# Changing an antibody Fv at its interface with a chromo domain protein

The starting design is an antibody Fv that sits across the strands, helical region and C-terminal tail of its target, a chromo domain-containing protein from rosids. All structures and binding effects described here are computed, not measured.

Target: MKDLSRDESKRAPITVVTAFDKDVEYILADRVIQKRGVPNYTEYLVKWKGLPDSEVSWERGDTLWQFTEHIQQYKDEDATMTS

Starting design: VH: EVQLQQSGAELVKPGASVKLSCTASGFDVRFHIMHWVKQRPEQGLEWIGRILPVIDEIKYDPKFQGKATITADTSSNTAYLQLSSLTSEDTAVYYCARGTNMGYWGQGTTLTVSS VL: DIVLTQSQKFMSTSVGDRVSVTCKASQNYGNQVAWYQQKPGQSPKALIYSATSRFSGVPDRFTGSGSGTDFTLTISNVQSEDLAEYFCQQQDIDLVTFGGGTKLEIK

Predicted starting complex, target first:
């Protein structure tokens, strides 16, 4: 079914959508960044699907809004203790 | 099931070096932060450092710079702690732990440094 | 430099009581604070992460609270098996620090 994409009321800012043109395979780690005068923020270490381990990168959590399931899976696994 | 199996107790002389191991099962050590923690009998827990093997990122507490060397061997799924120039101050139990929040701990390795 | 102070080295309580273990950071490094339980002869076990979140499987009588520089582990309805030493831990990007520990005795 073809969507009539000429409806301008549905447009999102293109720059936000194009921040990542690749997919997350999984999240490896997290860290909190502390800078004077700003609130702390979380970065996640991302393994990108189809890219070698040398291409892992630290990304701000707020830029990973499309990958909340990957972040949640990581948090669940990291918060599991020895049973 | 996630498990961390540490090497057996060591009795060594001052001035020697020792390499302690922490072998993982149930996960791939390449993709997880691995910490080392020291505990002396009348002292609390002291963080030594950590490694994230996939990017070879290693951090140390400054107190352990030059004393400790943390490595990992992804083919054997094992993290290592090497301690050099041993003194009686190095007598302790050494733990490995996995994850940003240290949710999984090994059973500990007792190191005794004695003349 | 993170300095974590657990001002009470020893605490004594009774089964059924409510007890609070305190932890004070030398400055505000955010809420990356964890709590660990170590029973005699055992490895530490994780209880709380991110100041307030329980690890999976930890009983709900263990509650983490606080923010900024002041953090608390509260044990309600204390059980005999809660005899242990309790450590807080804080981390930033480069450094992890443990508090000095609080030994909880059950009388």
């Amino acid at each position: 079914m073809k969507d009539l994409s000429r409806d301008e009321s549905k447009r999102a800012p293109i720059t936000v959508v194009t921040a990542f043109d690749k997919d997350v395979e999984y999240i490896l780690a997290d860290r909190v960044i502390q800078k004077r005068g700003v609130p702390n923020y979380t970065e996640y270490l991302v393994k990108w699907k189809g890219l070698p381990d040398s291409e892992v990168s630290w990304e701000r959590g707020d830029t990973l809004w499309q990958f909340t399931e990957h972040i949640q899976q990581y948090k669940d696994e990291d918060a599991t203790m020895t049973s | 099931e996630v498990q961390l199996q540490q090497s057996g107790a060591e009795l060594v002389k001052p001035g020697a070096s020792v390499k302690l191991s922490c072998t993982a099962s149930g996960f791939d050590v390449r993709f997880h932060i691995m910490h080392w923690v020291k505990q002396r009998p009348e002292q609390g827990l002291e963080w030594i450092g950590r490694i994230l093997p996939v990017i070879d990122e290693i951090k140390y507490d400054p107190k352990f710079q030059g004393k400790a060397t943390i490595t990992a061997d992804t083919s054997s799924n094992t993290a290592y702690l090497q301690l050099s120039s041993l003194t009686s101050e190095d007598t302790a139990v050494y733990y490995c732990a996995r994850g940003t929040n240290m949710g999984y701990w090994g059973q500990g390795t007792t190191l005794t440094v004695s003349s | 430099d993170i300095v974590l102070t657990q001002s009470q080295k020893f605490m004594s309580t009774s089964v059924g009581d409510r007890v609070s273990v305190t932890c004070k950071a030398s400055q505000n490094y955010g809420n990356q604070v964890a709590w660990y339980q170590q029973k005699p002869g055992q490895s530490p076990k994780a209880l709380i992460y991110s100041a307030t979140s329980r690890f999976s499987g930890v009983p709900d009588r263990f509650t983490g609270s606080g923010s900024g520089t002041d953090f608390t582990l509260t044990i309600s309805n204390v059980q005999s098996e809660d005899l242990a030493e309790y450590f807080c831990q804080q981390q930033d990007i480069d450094l992890v620090t443990f508090g000095g520990g609080t030994k909880l005795e059950i009388k």

Numbering runs sequentially along each chain, without an antibody scheme. Heavy-chain CDR-H1 and CDR-H2 cover target Y26, L28, A29, L45 and V56, with heavy-chain R30 forming a salt bridge to target D53. CDR-H3 hydrogen-bonds to target D30 and Y74 and follows the stretch from E77 to T82. The light chain meets target R31, V32, Q34, A79 and M81.

## Heavy-chain I55L

Q: What does moving a side-chain branch in CDR-H2 do?

A: Predicted binding is about the same. Heavy-chain I55 touches target V56, while leucine also reaches L45 and W58. The wider contact brings no clear benefit, so isoleucine stays.

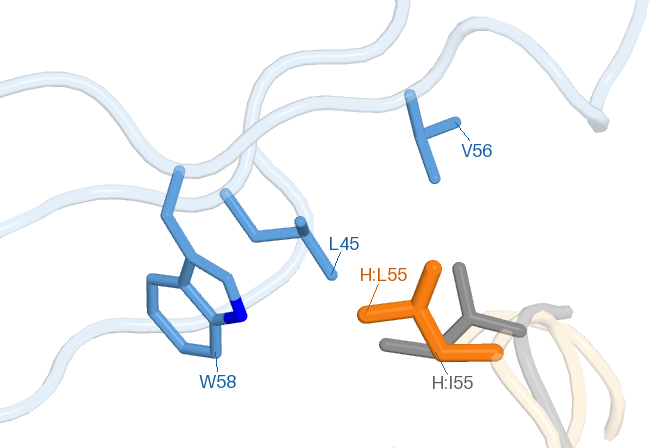
Heavy-chain I55L, with the old side chain gray, the new one orange, and target L45, V56 and W58 blue. These views use one predicted model apiece and draw its polar contacts as dashes; some don't hold up in repeat predictions, and the text doesn't count them.

## Heavy-chain V54I

Q: How does an extra carbon at the neighbouring position fare?

A: It gives a predicted gain. Valine meets only target D53, whereas isoleucine adds L28 and V56, probably covering more nonpolar surface. This mutant becomes the running best.

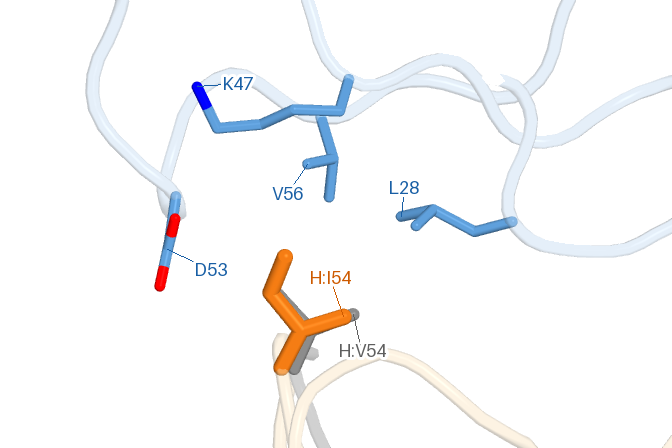
Heavy-chain V54I beside target L28, K47, D53 and V56.

## Heavy-chain E57V

Q: What if a CDR-H2 glutamate becomes valine?

A: The mutant comes out behind in the prediction and is dropped. Glutamate grazes target W58, and valine makes no lasting contact. Although contacts appear elsewhere, heavy-chain R30 loses its salt bridge to target D53 and heavy-chain L52 leaves target L45, so the cost may be indirect.

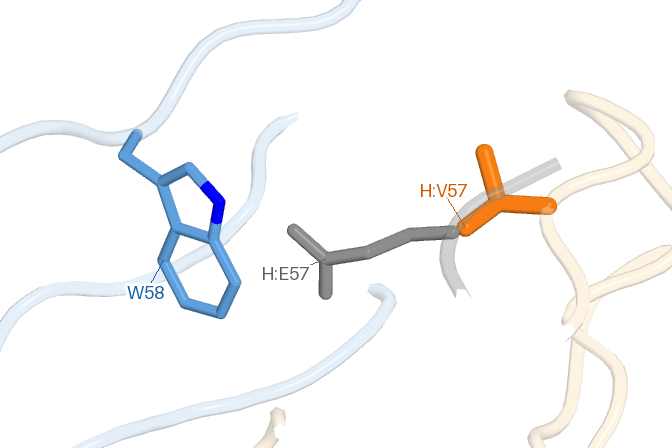
Heavy-chain E57V near target W58.

## Heavy-chain I54R

Q: What happens with a positive charge at this CDR-H2 position?

A: The prediction is essentially level, and isoleucine remains. Arginine gives up target L28 and V56 and forms a salt bridge with D53, but lies near the positive target K47. Heavy-chain R30 also loses its own bridge to D53, so the effects plausibly cancel.

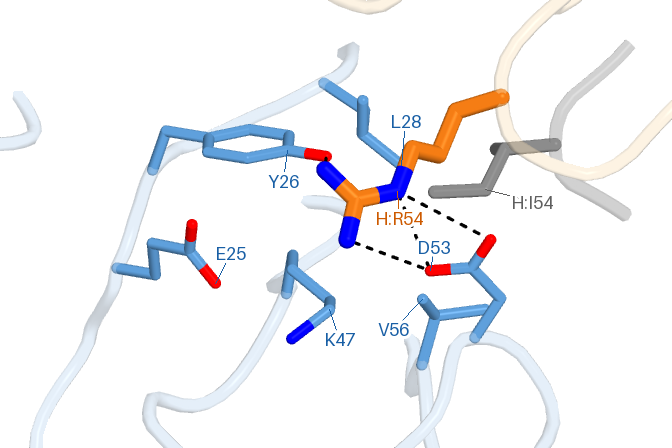
Heavy-chain I54R with target E25, Y26, L28, K47, D53 and V56.

## Heavy-chain I33Y

Q: How does tyrosine compare with isoleucine in CDR-H1?

A: Predicted binding is stronger, and the change joins V54I in the running best. Both side chains rest against target A29. Elsewhere, heavy-chain I55 picks up target L45 while light-chain I93 leaves target I33. The ring may cover the small alanine better, though the contacts do not settle this.

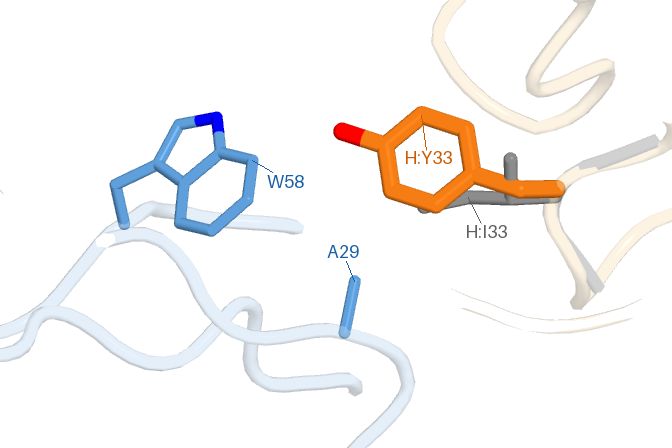
Heavy-chain I33Y with target A29 and W58.

## Heavy-chain G103F

Q: What follows from giving a CDR-H3 glycine an aromatic side chain?

A: A large predicted loss follows, so glycine stays. Its backbone hydrogen-bonds to that of target T82. The mutant cannot be placed reliably on the target, perhaps because the ring crowds the tail or the loop needs glycine's flexibility.

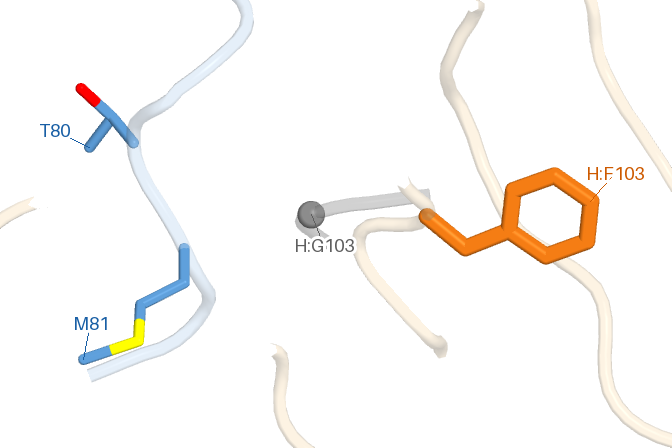
Heavy-chain G103F laid onto the earlier design's pose, with target T80 and M81.

## Heavy-chain F31L

Q: What does exchanging a CDR-H1 ring for leucine do?

A: It produces a large predicted gain and is carried forward. In the running best, phenylalanine touches only target L28, while leucine contacts both Y26 and L28. Heavy-chain H32 also gains a hydrogen bond to target E77, although CDR-H2 sheds some nonpolar contact. The smaller side chain may let CDR-H1 settle more snugly.

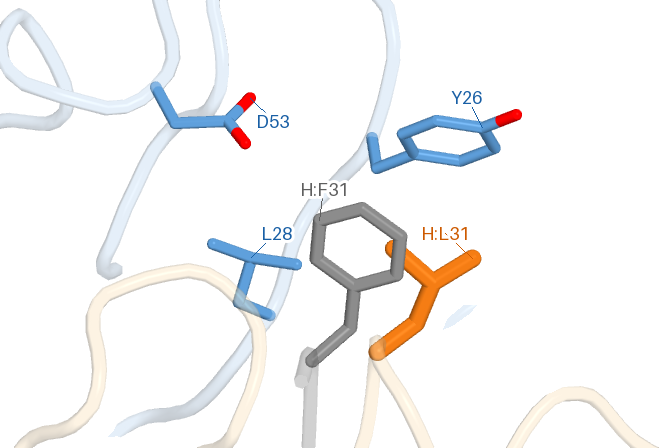
Heavy-chain F31L beside target Y26, L28 and D53.

## Light-chain I93V

Q: Does trimming a carbon from CDR-L3 matter?

A: Predicted binding hardly moves, and the change is not kept. Either residue lies against target R31, suggesting that the extra carbon contributes little.

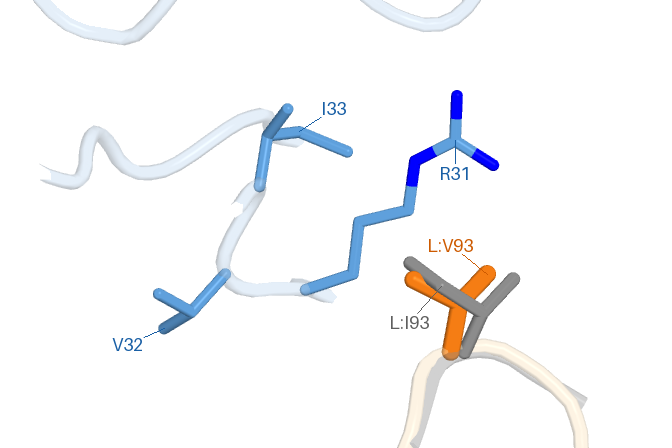
Light-chain I93V with target R31, V32 and I33.

## Heavy-chain I55F

Q: How does a ring fare at this CDR-H2 position?

A: It comes out far behind in the prediction and is discarded. Phenylalanine retains target V56 and adds L45, but target E77 loses its hydrogen bond with heavy-chain H32 and its salt bridge with heavy-chain R98. Since leucine is tolerated, the ring's bulk may be shifting how the Fv sits.

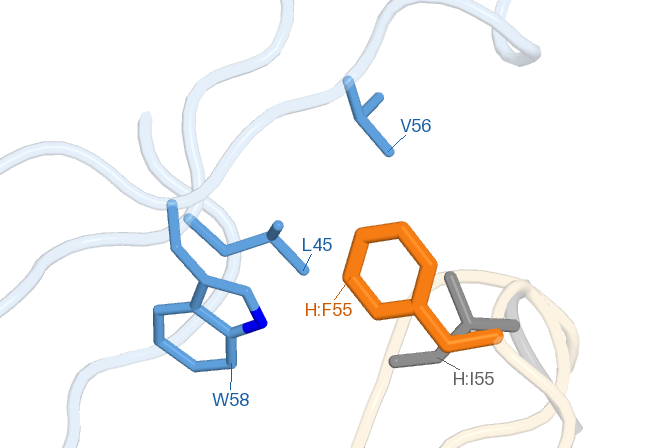
Heavy-chain I55F, the old binder laid onto the new pose, with target L45, V56 and W58.

## Heavy-chain L31H

Q: What if the CDR-H1 leucine becomes histidine?

A: Predicted binding is much weaker, so leucine stays. Histidine still touches target Y26 and L28 and adds a hydrogen bond to Y26, but heavy-chain H32 lets go of target E77. The new bond may not repay the cost of taking a polar ring out of water.

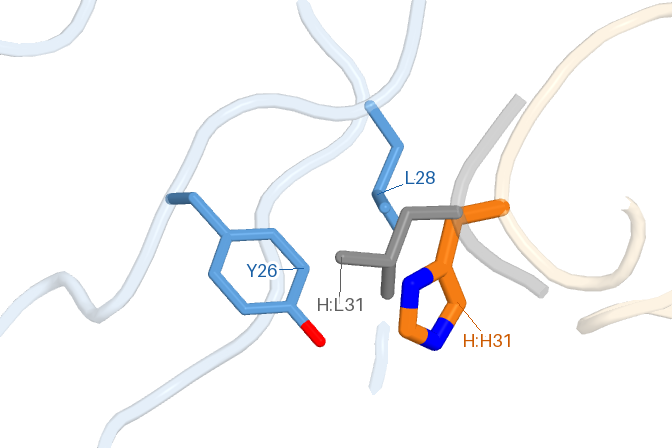
Heavy-chain L31H against target Y26 and L28.

## Heavy-chain L31N

Q: How does asparagine do in the same place?

A: The result is a predicted loss, and the running best stands. Asparagine keeps leucine's partners and hydrogen-bonds to target Y26, while heavy-chain G103 and W105 lose their bonds to target T82. Together with histidine, it suggests that this patch prefers a nonpolar partner.

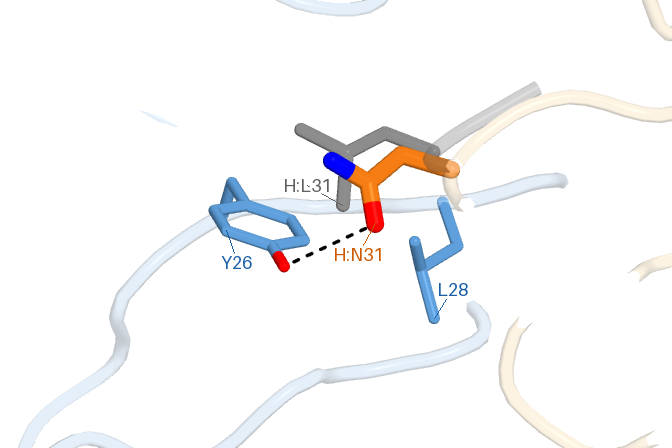
Heavy-chain L31N against target Y26 and L28.

## Heavy-chain Y33E

Q: What does an acid do in place of the CDR-H1 tyrosine?

A: The mutant falls far behind in the prediction and is set aside. Contact with target A29 persists, but heavy-chain T100 no longer rests on target D30. A likely cost is placing a negative charge against a nonpolar spot on an already acidic target.

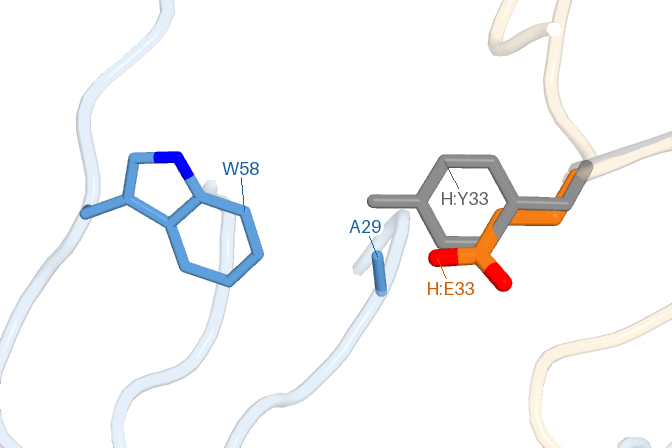
Heavy-chain Y33E with target A29 and W58.

## Light-chain Y49N

Q: What happens when a framework tyrosine shrinks to asparagine?

A: There is little predicted difference, and tyrosine is retained. Its contact with target A79 disappears, as do the heavy-chain H32 hydrogen bond and R98 salt bridge to target E77. The contacts do not explain the level result, which cautions against blaming other losses on E77 alone.

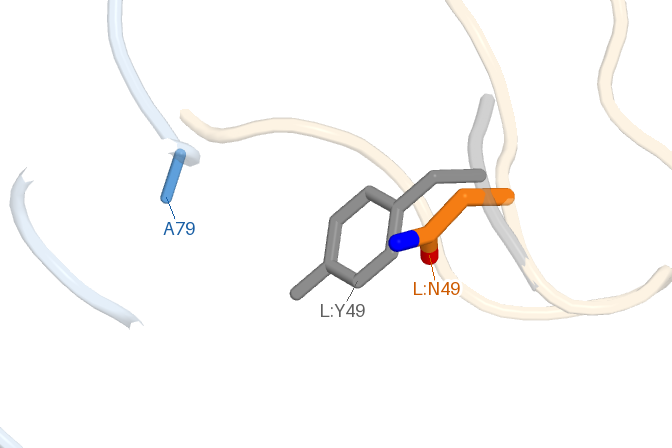
Light-chain Y49N near target A79.

## Light-chain S56M

Q: How does a longer side chain in CDR-L2 fare?

A: It roughly ties in the prediction, so serine stays. Both residues share a backbone hydrogen bond with target A79. Methionine also touches target T80, apparently to little effect.

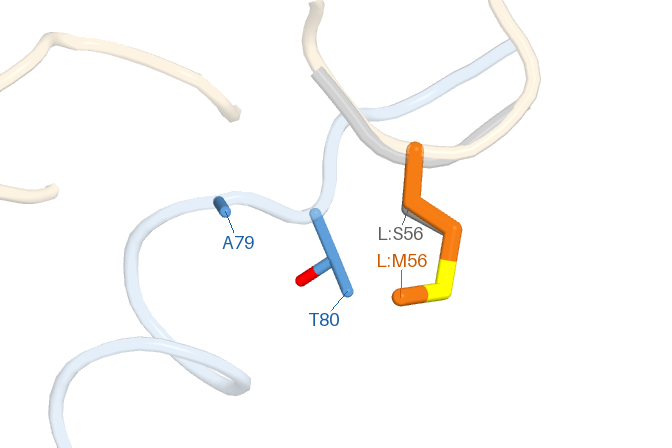
Light-chain S56M beside target A79 and T80.

## Heavy-chain T100Y

Q: What if the CDR-H3 threonine becomes tyrosine?

A: Predicted binding is far weaker, and threonine is kept. It nestles against target D30 and hydrogen-bonds to Y74, with its backbone bonding to D78. No trustworthy arrangement emerges for the mutant, possibly because the ring is too large for this site.

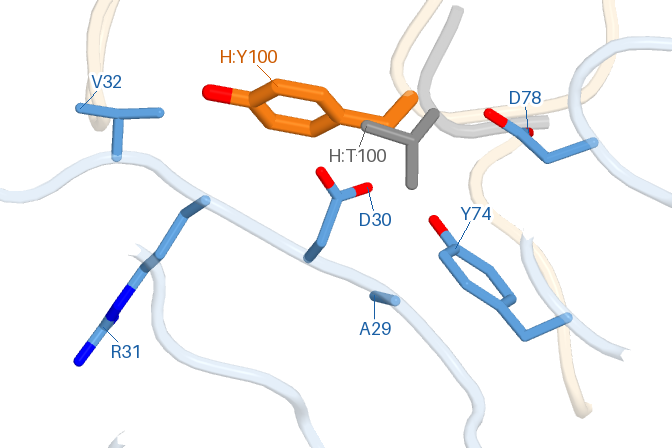
Heavy-chain T100Y with target A29, D30, R31, V32, Y74 and D78.

## The final design

The overall best is heavy-chain F31L/I33Y/V54I, with predicted binding far stronger than at the start.

Final design: VH: EVQLQQSGAELVKPGASVKLSCTASGFDVRLHYMHWVKQRPEQGLEWIGRILPIIDEIKYDPKFQGKATITADTSSNTAYLQLSSLTSEDTAVYYCARGTNMGYWGQGTTLTVSS VL: DIVLTQSQKFMSTSVGDRVSVTCKASQNYGNQVAWYQQKPGQSPKALIYSATSRFSGVPDRFTGSGSGTDFTLTISNVQSEDLAEYFCQQQDIDLVTFGGGTKLEIK

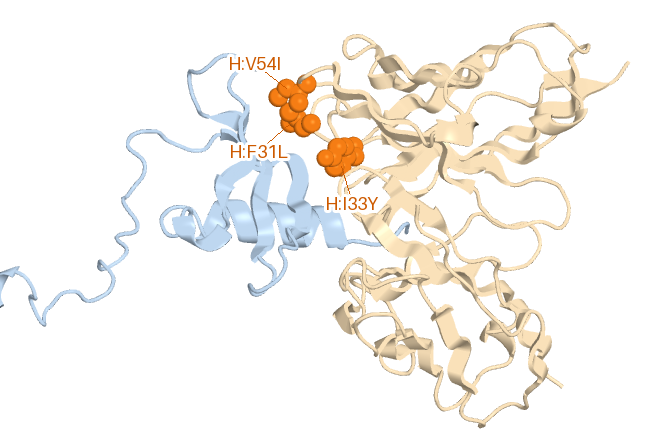
The whole final complex, with the target pale blue, the binder pale orange and the side chains of heavy-chain F31L/I33Y/V54I as orange spheres.

## What this target wants from a binder

The predictions favor well-fitted, largely nonpolar side chains over the target's strands. On the heavy chain, that means leucine at 31 against target Y26 and L28, tyrosine at 33 over target A29, and isoleucine or leucine at 55 against target V56. Heavy-chain 54 does better with more reach than valine offers, with isoleucine and arginine about equal.

They also favor keeping heavy-chain E57 and the small CDR-H3 residues T100 and G103, which hydrogen-bond to the target's helical region and tail. Light-chain 49, 56 and 93 tolerate the changes tried without a predicted gain.

The heavy-chain choices to avoid are phenylalanine or the polar histidine and asparagine at 31, glutamate at 33, and aromatic bulk at 55, 100 or 103. An added hydrogen bond or salt bridge does not by itself strengthen predicted binding, so weigh each new contact against what the rest of the interface gives up.